Q: What is the target, and where does the binder sit on it?

A: The target is the RNA-binding protein KhpA from an Acidobacteriota bacterium, possibly just one domain of it. The binder is a nanobody, modelled against a largely hydrophobic surface formed by helices. Every structure and outcome here comes from prediction, not from laboratory measurement.

Q: Here is the target sequence: MSRSRDVVEVIAQTLADRADNVTVAERDGGDVTHIELSTAGHDLGRMIGRQGRTAAAIRTLAELAESDERRVSVDIVDTP

And here is the starting nanobody: EVQLVESGGGLVQAGGSLRLSCVASGIIDDDDVLAWYRQPPGNERDWVATIFLLVAVYADSVKGRFTVSRDNAKNTLYLQMNSLEPEDTATYYCWDEDDDIWGQGTLVTVSS

What touches what at the outset?

A: With residues numbered sequentially rather than by an antibody scheme, the binder's CDR2 residues Thr50, Phe52, Leu53, Val55 and Val57 cover a target patch that includes Val10, Ile11, Leu15, Ala57, Leu61 and Leu64. The binder's Val33 in CDR1 and Trp47 in the framework also touch it.

Q: The first round makes p.Leu54Ile in the binder's CDR2. What happens?

A: Leu54 has no stable contact with the target. The edit is predicted to be beneficial and is carried forward. Ile54 rests against the target's Val10, although the binder's Phe52 loses the target's Thr54. Branching close to the backbone may hold the side chain in a better position against the helix.

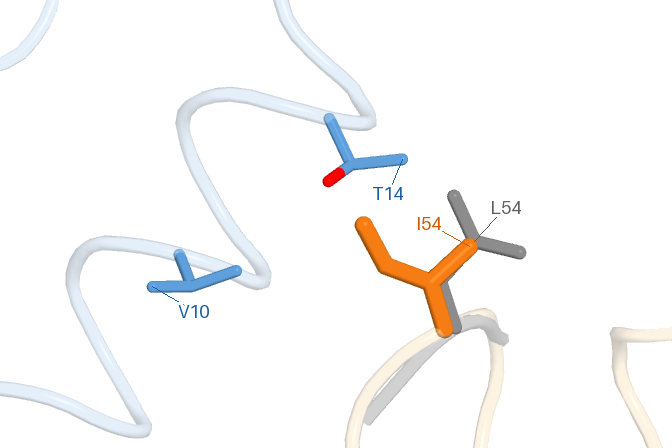
The p.Leu54Ile edit near target Val10 and Thr14, with the old side chain gray, the new one orange and target residues blue. Only one of the repeated predictions is pictured each time, with dashes for its possible hydrogen bonds; some don't hold up in repeat predictions, and the text doesn't count them.

Q: What about p.Ile54Val at the same position?

A: Ile54 touches the target's Val10. Shortening it is predicted to be neutral, so isoleucine stays. Valine meets the target's Thr14 instead. Both residues branch at the beta carbon, which suggests that shape matters more here than length.

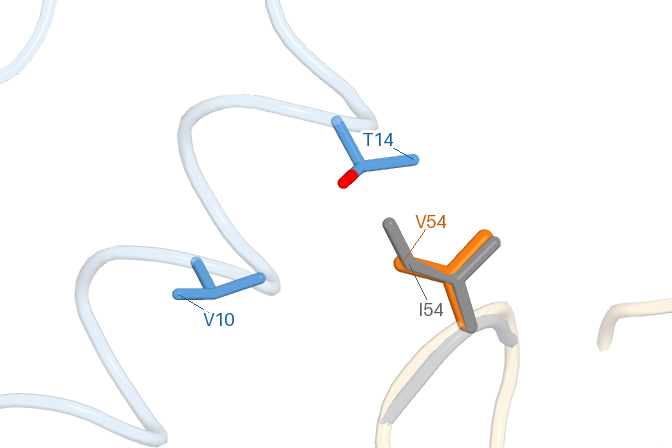
The p.Ile54Val edit beside target Val10 and Thr14.

Q: How does p.Asp98Asn in CDR3 fare?

A: Asp98 forms a salt bridge with the target's Arg53. The edit is predicted to be beneficial and joins the best design so far. Asn98 only grazes that arginine, so the contacts do not explain the gain. Possibly this very acidic loop does better with less charge.

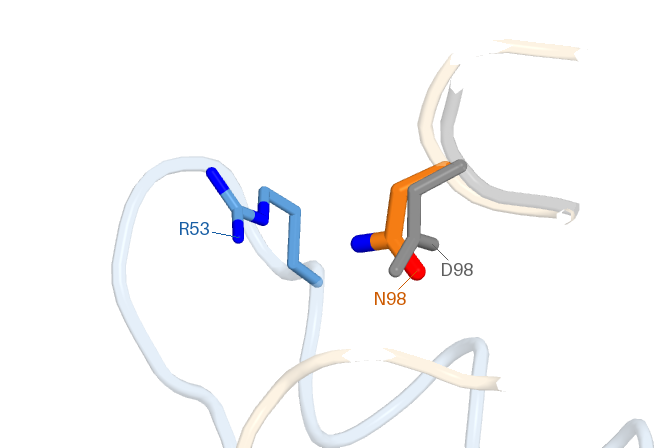
The p.Asp98Asn edit beside target Arg53.

Q: And p.Phe52Thr, back in CDR2?

A: Phe52 lies against the target's Ile11, Ala57 and Leu61. Threonine is predicted to be strongly deleterious and is dropped. No reliable binding pose emerges, probably because a small polar side chain cannot fill the hydrophobic space the ring occupies.

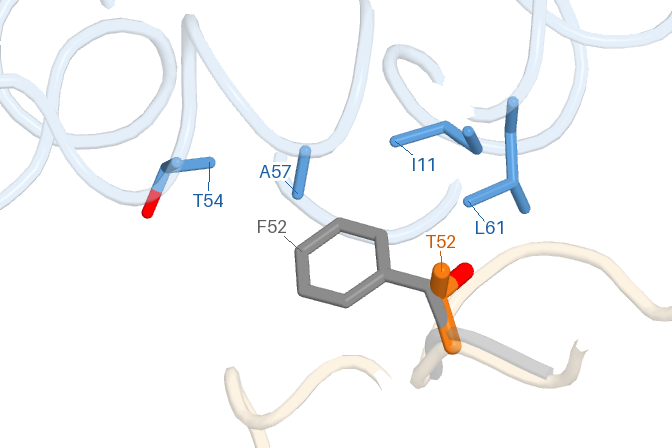
The p.Phe52Thr variant laid onto the earlier pose, with target Ile11, Thr54, Ala57 and Leu61.

Q: What does p.Phe52Leu do?

A: It replaces the same ring against the target's Ile11, Ala57 and Leu61. This too is predicted to be strongly deleterious, and Phe52 stays. Leucine reaches the same partners, and the binder's Val33 gains the target's Leu61. Merely touching these residues seems insufficient; the breadth of a flat ring may be what counts.

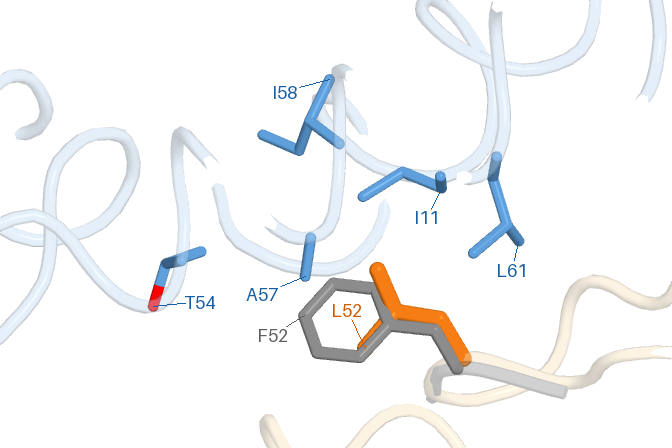
The p.Phe52Leu edit among target Ile11, Thr54, Ala57, Ile58 and Leu61.

Q: What comes of p.Val57Ile?

A: The binder's Val57 contacts the target's Leu64 and Ala65. Isoleucine is predicted to be deleterious and is not kept. It adds contacts with the target's Val7 and Leu61, so more contact does not guarantee a better design. Its extra bulk may sit awkwardly on a rigid, beta-branched side chain.

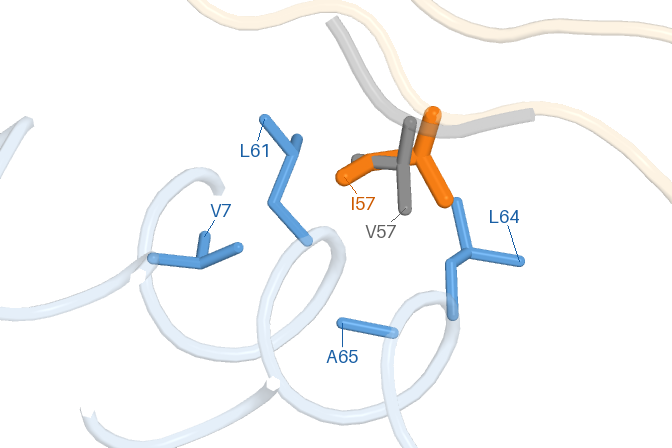
The p.Val57Ile edit with target Val7, Leu61, Leu64 and Ala65.

Q: Next is p.Asn98Met. How does it compare?

A: Asn98 just brushes the target's Arg53. The change is predicted to be neutral, and asparagine remains. Methionine lies along the target's Arg53 and Ala57 without a net gain. Since both uncharged residues serve, shedding the aspartate's charge may matter more than packing.

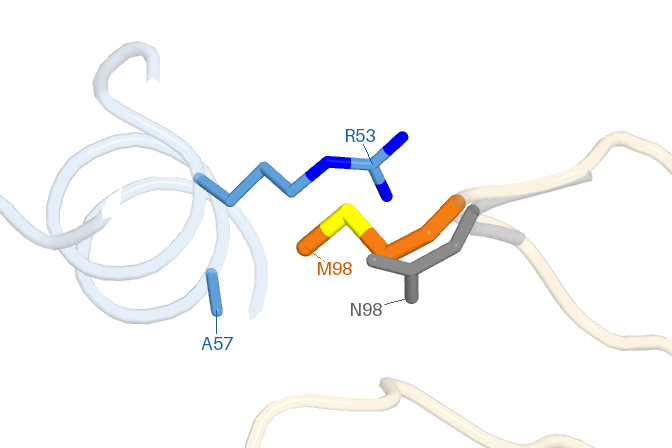
The p.Asn98Met edit near target Arg53 and Ala57.

Q: What about the pair p.Ala56Thr/p.Glu97Leu?

A: The binder's Ala56 has no lasting target contact, and its Glu97 lightly touches the target's Thr60. Together the edits are predicted to be deleterious, and both are discarded. Thr56 still has no steady partner, and Leu97 only skims Thr60. The contacts offer no explanation, and neither edit can be singled out.

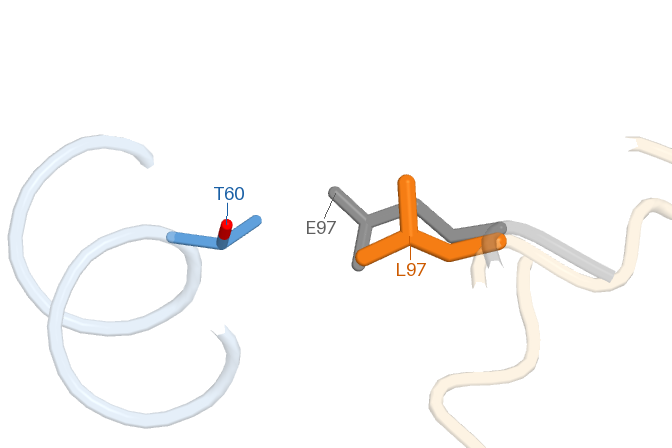
The p.Glu97Leu edit beside target Thr60.

Q: And p.Asp31Leu/p.Phe52Tyr?

A: Asp31 in CDR1 makes a salt bridge with the target's Arg53, while Phe52 covers the target's Ile11, Ala57 and Leu61. The pair is predicted to be neutral and is not adopted. Leu31 finds no stable partner, and the binder's Val55 loses the target's Leu61. Tyr52 keeps the ring's contacts, consistent with this spot suiting an aromatic residue.

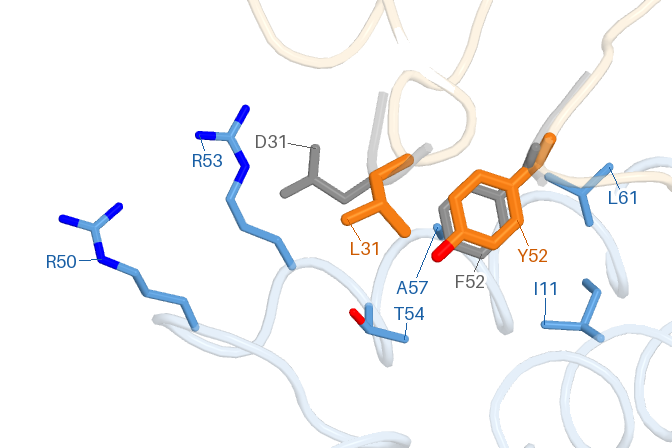
The p.Asp31Leu/p.Phe52Tyr edits with target Ile11, Arg50, Arg53, Thr54, Ala57 and Leu61.

Q: What happens with p.Asp31Gly alone?

A: This removes the side chain that pairs with the target's Arg53. The effect is predicted to be neutral, so Asp31 stays. Glycine makes no steady contact, implying that the salt bridge adds little, as is common for charge pairs exposed to water.

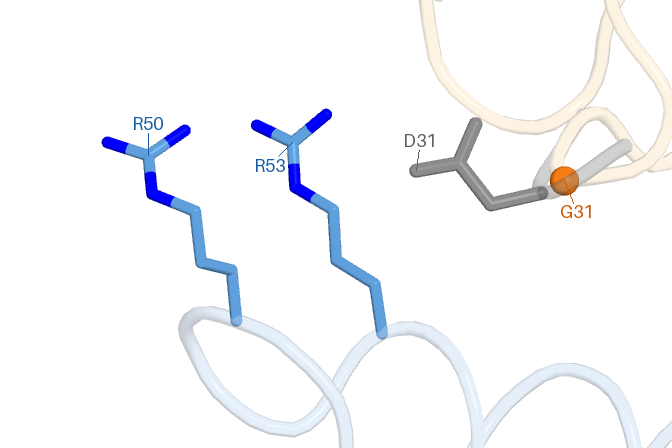
The p.Asp31Gly edit near target Arg50 and Arg53.

Q: How does p.Val33Phe/p.Thr50Glu turn out?

A: The binder's Val33 touches the target's Ala57, and its Thr50 touches the target's Leu64. The combination is predicted to be strongly deleterious and is set aside. The complex has no dependable pose. A large ring could crowd the helix, or a charge could be buried against leucine, but the two effects cannot be separated.

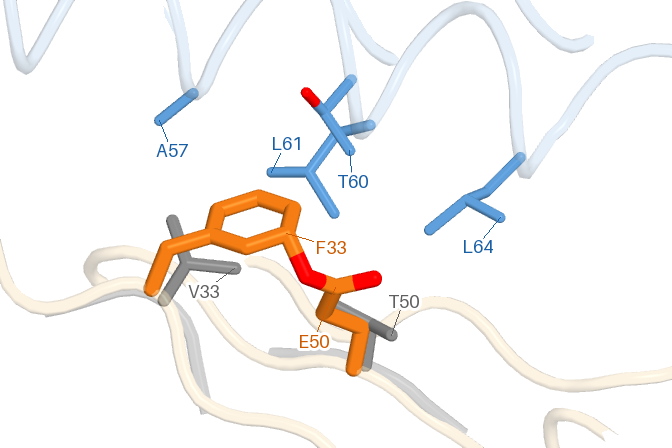
The p.Val33Phe/p.Thr50Glu edits with target Ala57, Thr60, Leu61 and Leu64.

Q: What about p.Phe52Arg/p.Leu53Phe?

A: Phe52 sits on the target's Ile11, Ala57 and Leu61, and the binder's Leu53 on the target's Thr14 and Leu15. This pair is predicted to be strongly deleterious and is also left behind. No convincing pose is found. Losing the ring at 52 could suffice, given the earlier rounds, so the effect of Phe53 remains unknown.

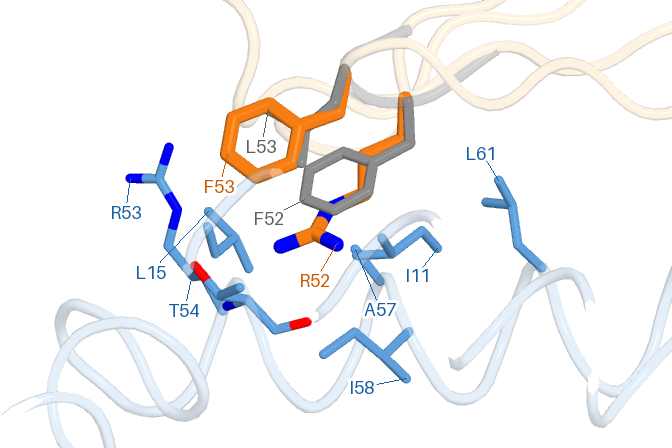
The p.Phe52Arg/p.Leu53Phe variant laid onto the earlier pose, with target Ile11, Leu15, Ala57 and Leu61 among the residues drawn.

Q: And p.Leu53Arg?

A: The binder's Leu53 rests on the target's Thr14 and Leu15. Arginine is predicted to be deleterious, so leucine stays. The new side chain retains only Leu15, while the binder's Ile54 picks up the target's Thr14 and its Val55 loses the target's Val7. A charged tip probably suits this nonpolar spot poorly.

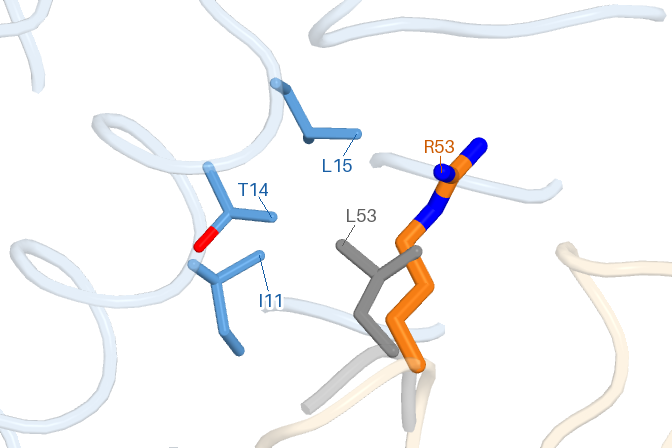
The p.Leu53Arg edit with target Ile11, Thr14 and Leu15.

Q: What does p.Asp31Glu do?

A: It lengthens the acid that pairs with the target's Arg53. The edit is predicted to be neutral and is not retained. Glu31 gives up the salt bridge and only grazes the target's Thr54, again suggesting that the bridge is dispensable.

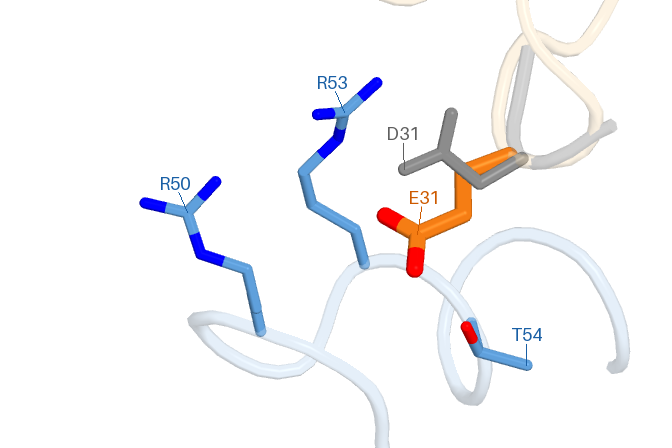
The p.Asp31Glu edit near target Arg50, Arg53 and Thr54.

Q: How about p.Phe52Ile?

A: The starting point is again the ring against the target's Ile11, Ala57 and Leu61. Isoleucine is predicted to be strongly deleterious, and Phe52 remains. The variant yields no trustworthy pose. As with leucine, hydrophobicity apparently cannot substitute for aromatic size and shape.

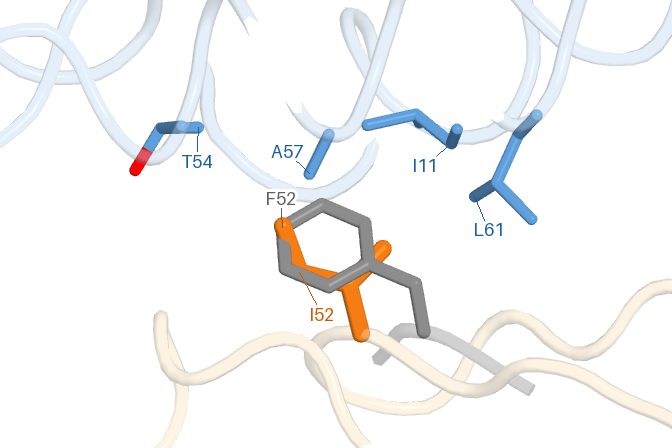
The p.Phe52Ile edit with target Ile11, Thr54, Ala57 and Leu61.

Q: What comes of p.Val57Leu/p.Glu97Gln?

A: The binder's Val57 meets the target's Leu64 and Ala65, and Glu97 has only slight contact with the target's Thr60. The pair is predicted to be beneficial, and both edits enter the best design so far. Leu57 extends to the target's Leu61, while Gln97 lies against Thr60 and hydrogen-bonds to it. The binder's Val33 also gains Leu61, though its Val55 loses the target's Val7 and Ile11. Leucine may fit where isoleucine does not because it branches farther out, and the amide may suit Thr60, but neither edit can take the credit alone.

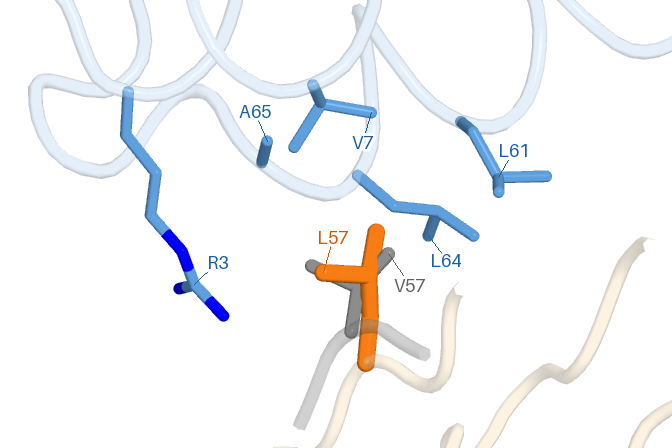
The p.Val57Leu edit with target Arg3, Val7, Leu61, Leu64 and Ala65.

Q: What happens with p.Val55Trp?

A: The binder's Val55 now touches the target's Val10 and Leu61. Tryptophan is predicted to be deleterious and is rejected. It contacts the target's Val10, Ile11 and Thr14, and the binder's Asp29 gains a salt bridge to the target's Arg50, with Asp31 settling against the target's Arg53. However, the binder's Val33, Phe52 and Leu53 lose the target's Leu61, Ile11 and Leu15, respectively. The bulky ring seems to displace more valuable packing.

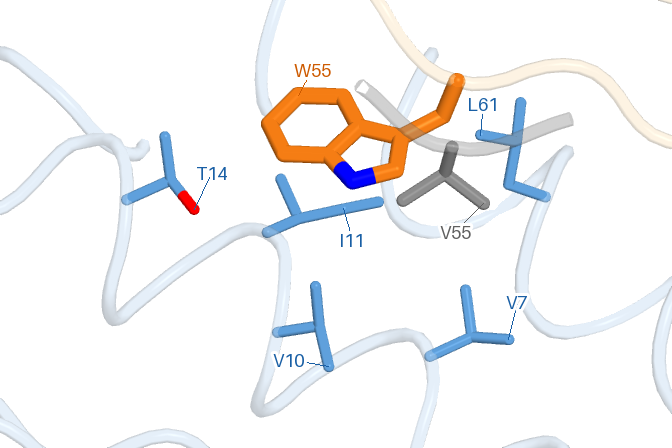
The p.Val55Trp edit with target Val7, Val10, Ile11, Thr14 and Leu61.

Q: And p.Leu53Ile?

A: In the best design so far, the binder's Leu53 touches the target's Leu15. The swap is predicted to be neutral, so leucine is kept. Isoleucine holds Leu15 and adds the target's Ile11 and Thr14. Either aliphatic shape appears adequate.

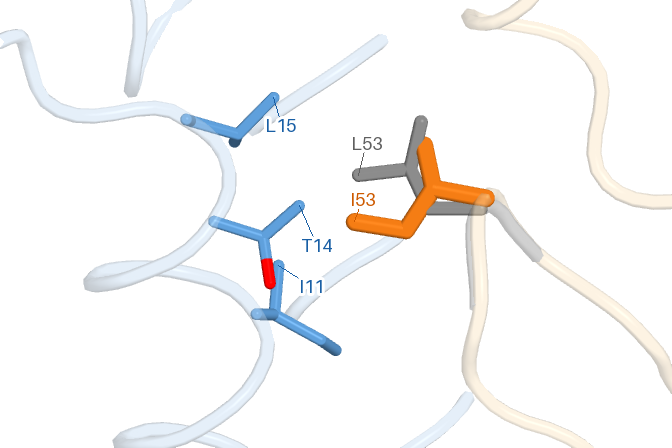
The p.Leu53Ile edit with target Ile11, Thr14 and Leu15.

Q: How does p.Phe52Tyr/p.Leu53Ile compare?

A: Phe52 contacts the target's Ile11, Ala57 and Leu61, and the binder's Leu53 contacts the target's Leu15. Together the edits are predicted to be neutral, and neither is adopted. Tyr52 preserves the ring's partners, while Ile53 lies on the target's Ile11 and Thr14. Since isoleucine alone is neutral, the added hydroxyl appears to be tolerated.

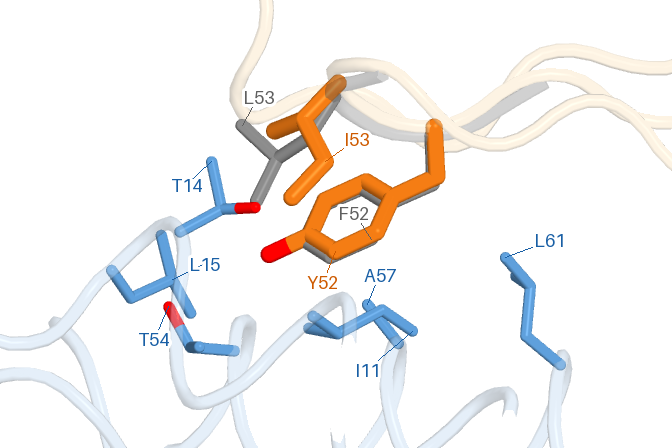
The p.Phe52Tyr/p.Leu53Ile edits with target Ile11, Thr14, Leu15, Thr54, Ala57 and Leu61.

Q: Which design comes out best overall?

A: The one carrying p.Leu54Ile/p.Val57Leu/p.Glu97Gln/p.Asp98Asn. It is predicted to be far better than the start, with a confidently modelled interface. Its sequence is: EVQLVESGGGLVQAGGSLRLSCVASGIIDDDDVLAWYRQPPGNERDWVATIFLIVALYADSVKGRFTVSRDNAKNTLYLQMNSLEPEDTATYYCWDQNDDIWGQGTLVTVSS

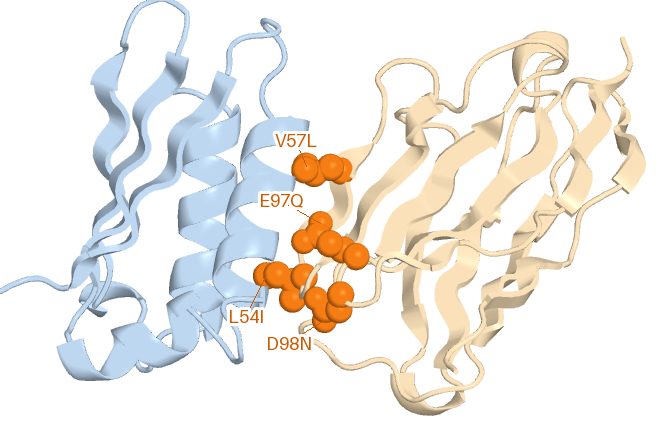
The final complex, with the target pale blue, the binder pale orange and the side chains that differ from the start as orange spheres.

Q: So what does this target want from a binder?

A: Above all, the predictions favor an aromatic ring at binder position 52, phenylalanine or tyrosine, against the target's Ile11, Ala57 and Leu61. Around it they favor moderate aliphatic side chains on the binder: leucine or isoleucine at 53, beta-branched isoleucine or valine at 54, and valine at 55. The binder's Val33, Trp47 and Thr50 complete the packing on the target's Ala57, Leu61 and Leu64.

Binder Leu57 and Gln97 are favored as a pair, facing the target's Leu64 region and Thr60. An uncharged residue is preferred at binder position 98, while the salt bridge from 31 seems optional.

The predictions argue against a nonaromatic residue at binder position 52, arginine at 53, tryptophan at 55 and isoleucine at 57, and against the pairs Phe33 with Glu50 and Thr56 with Leu97. Overall they favor a close fit on the hydrophobic helices over extra contacts or salt bridges.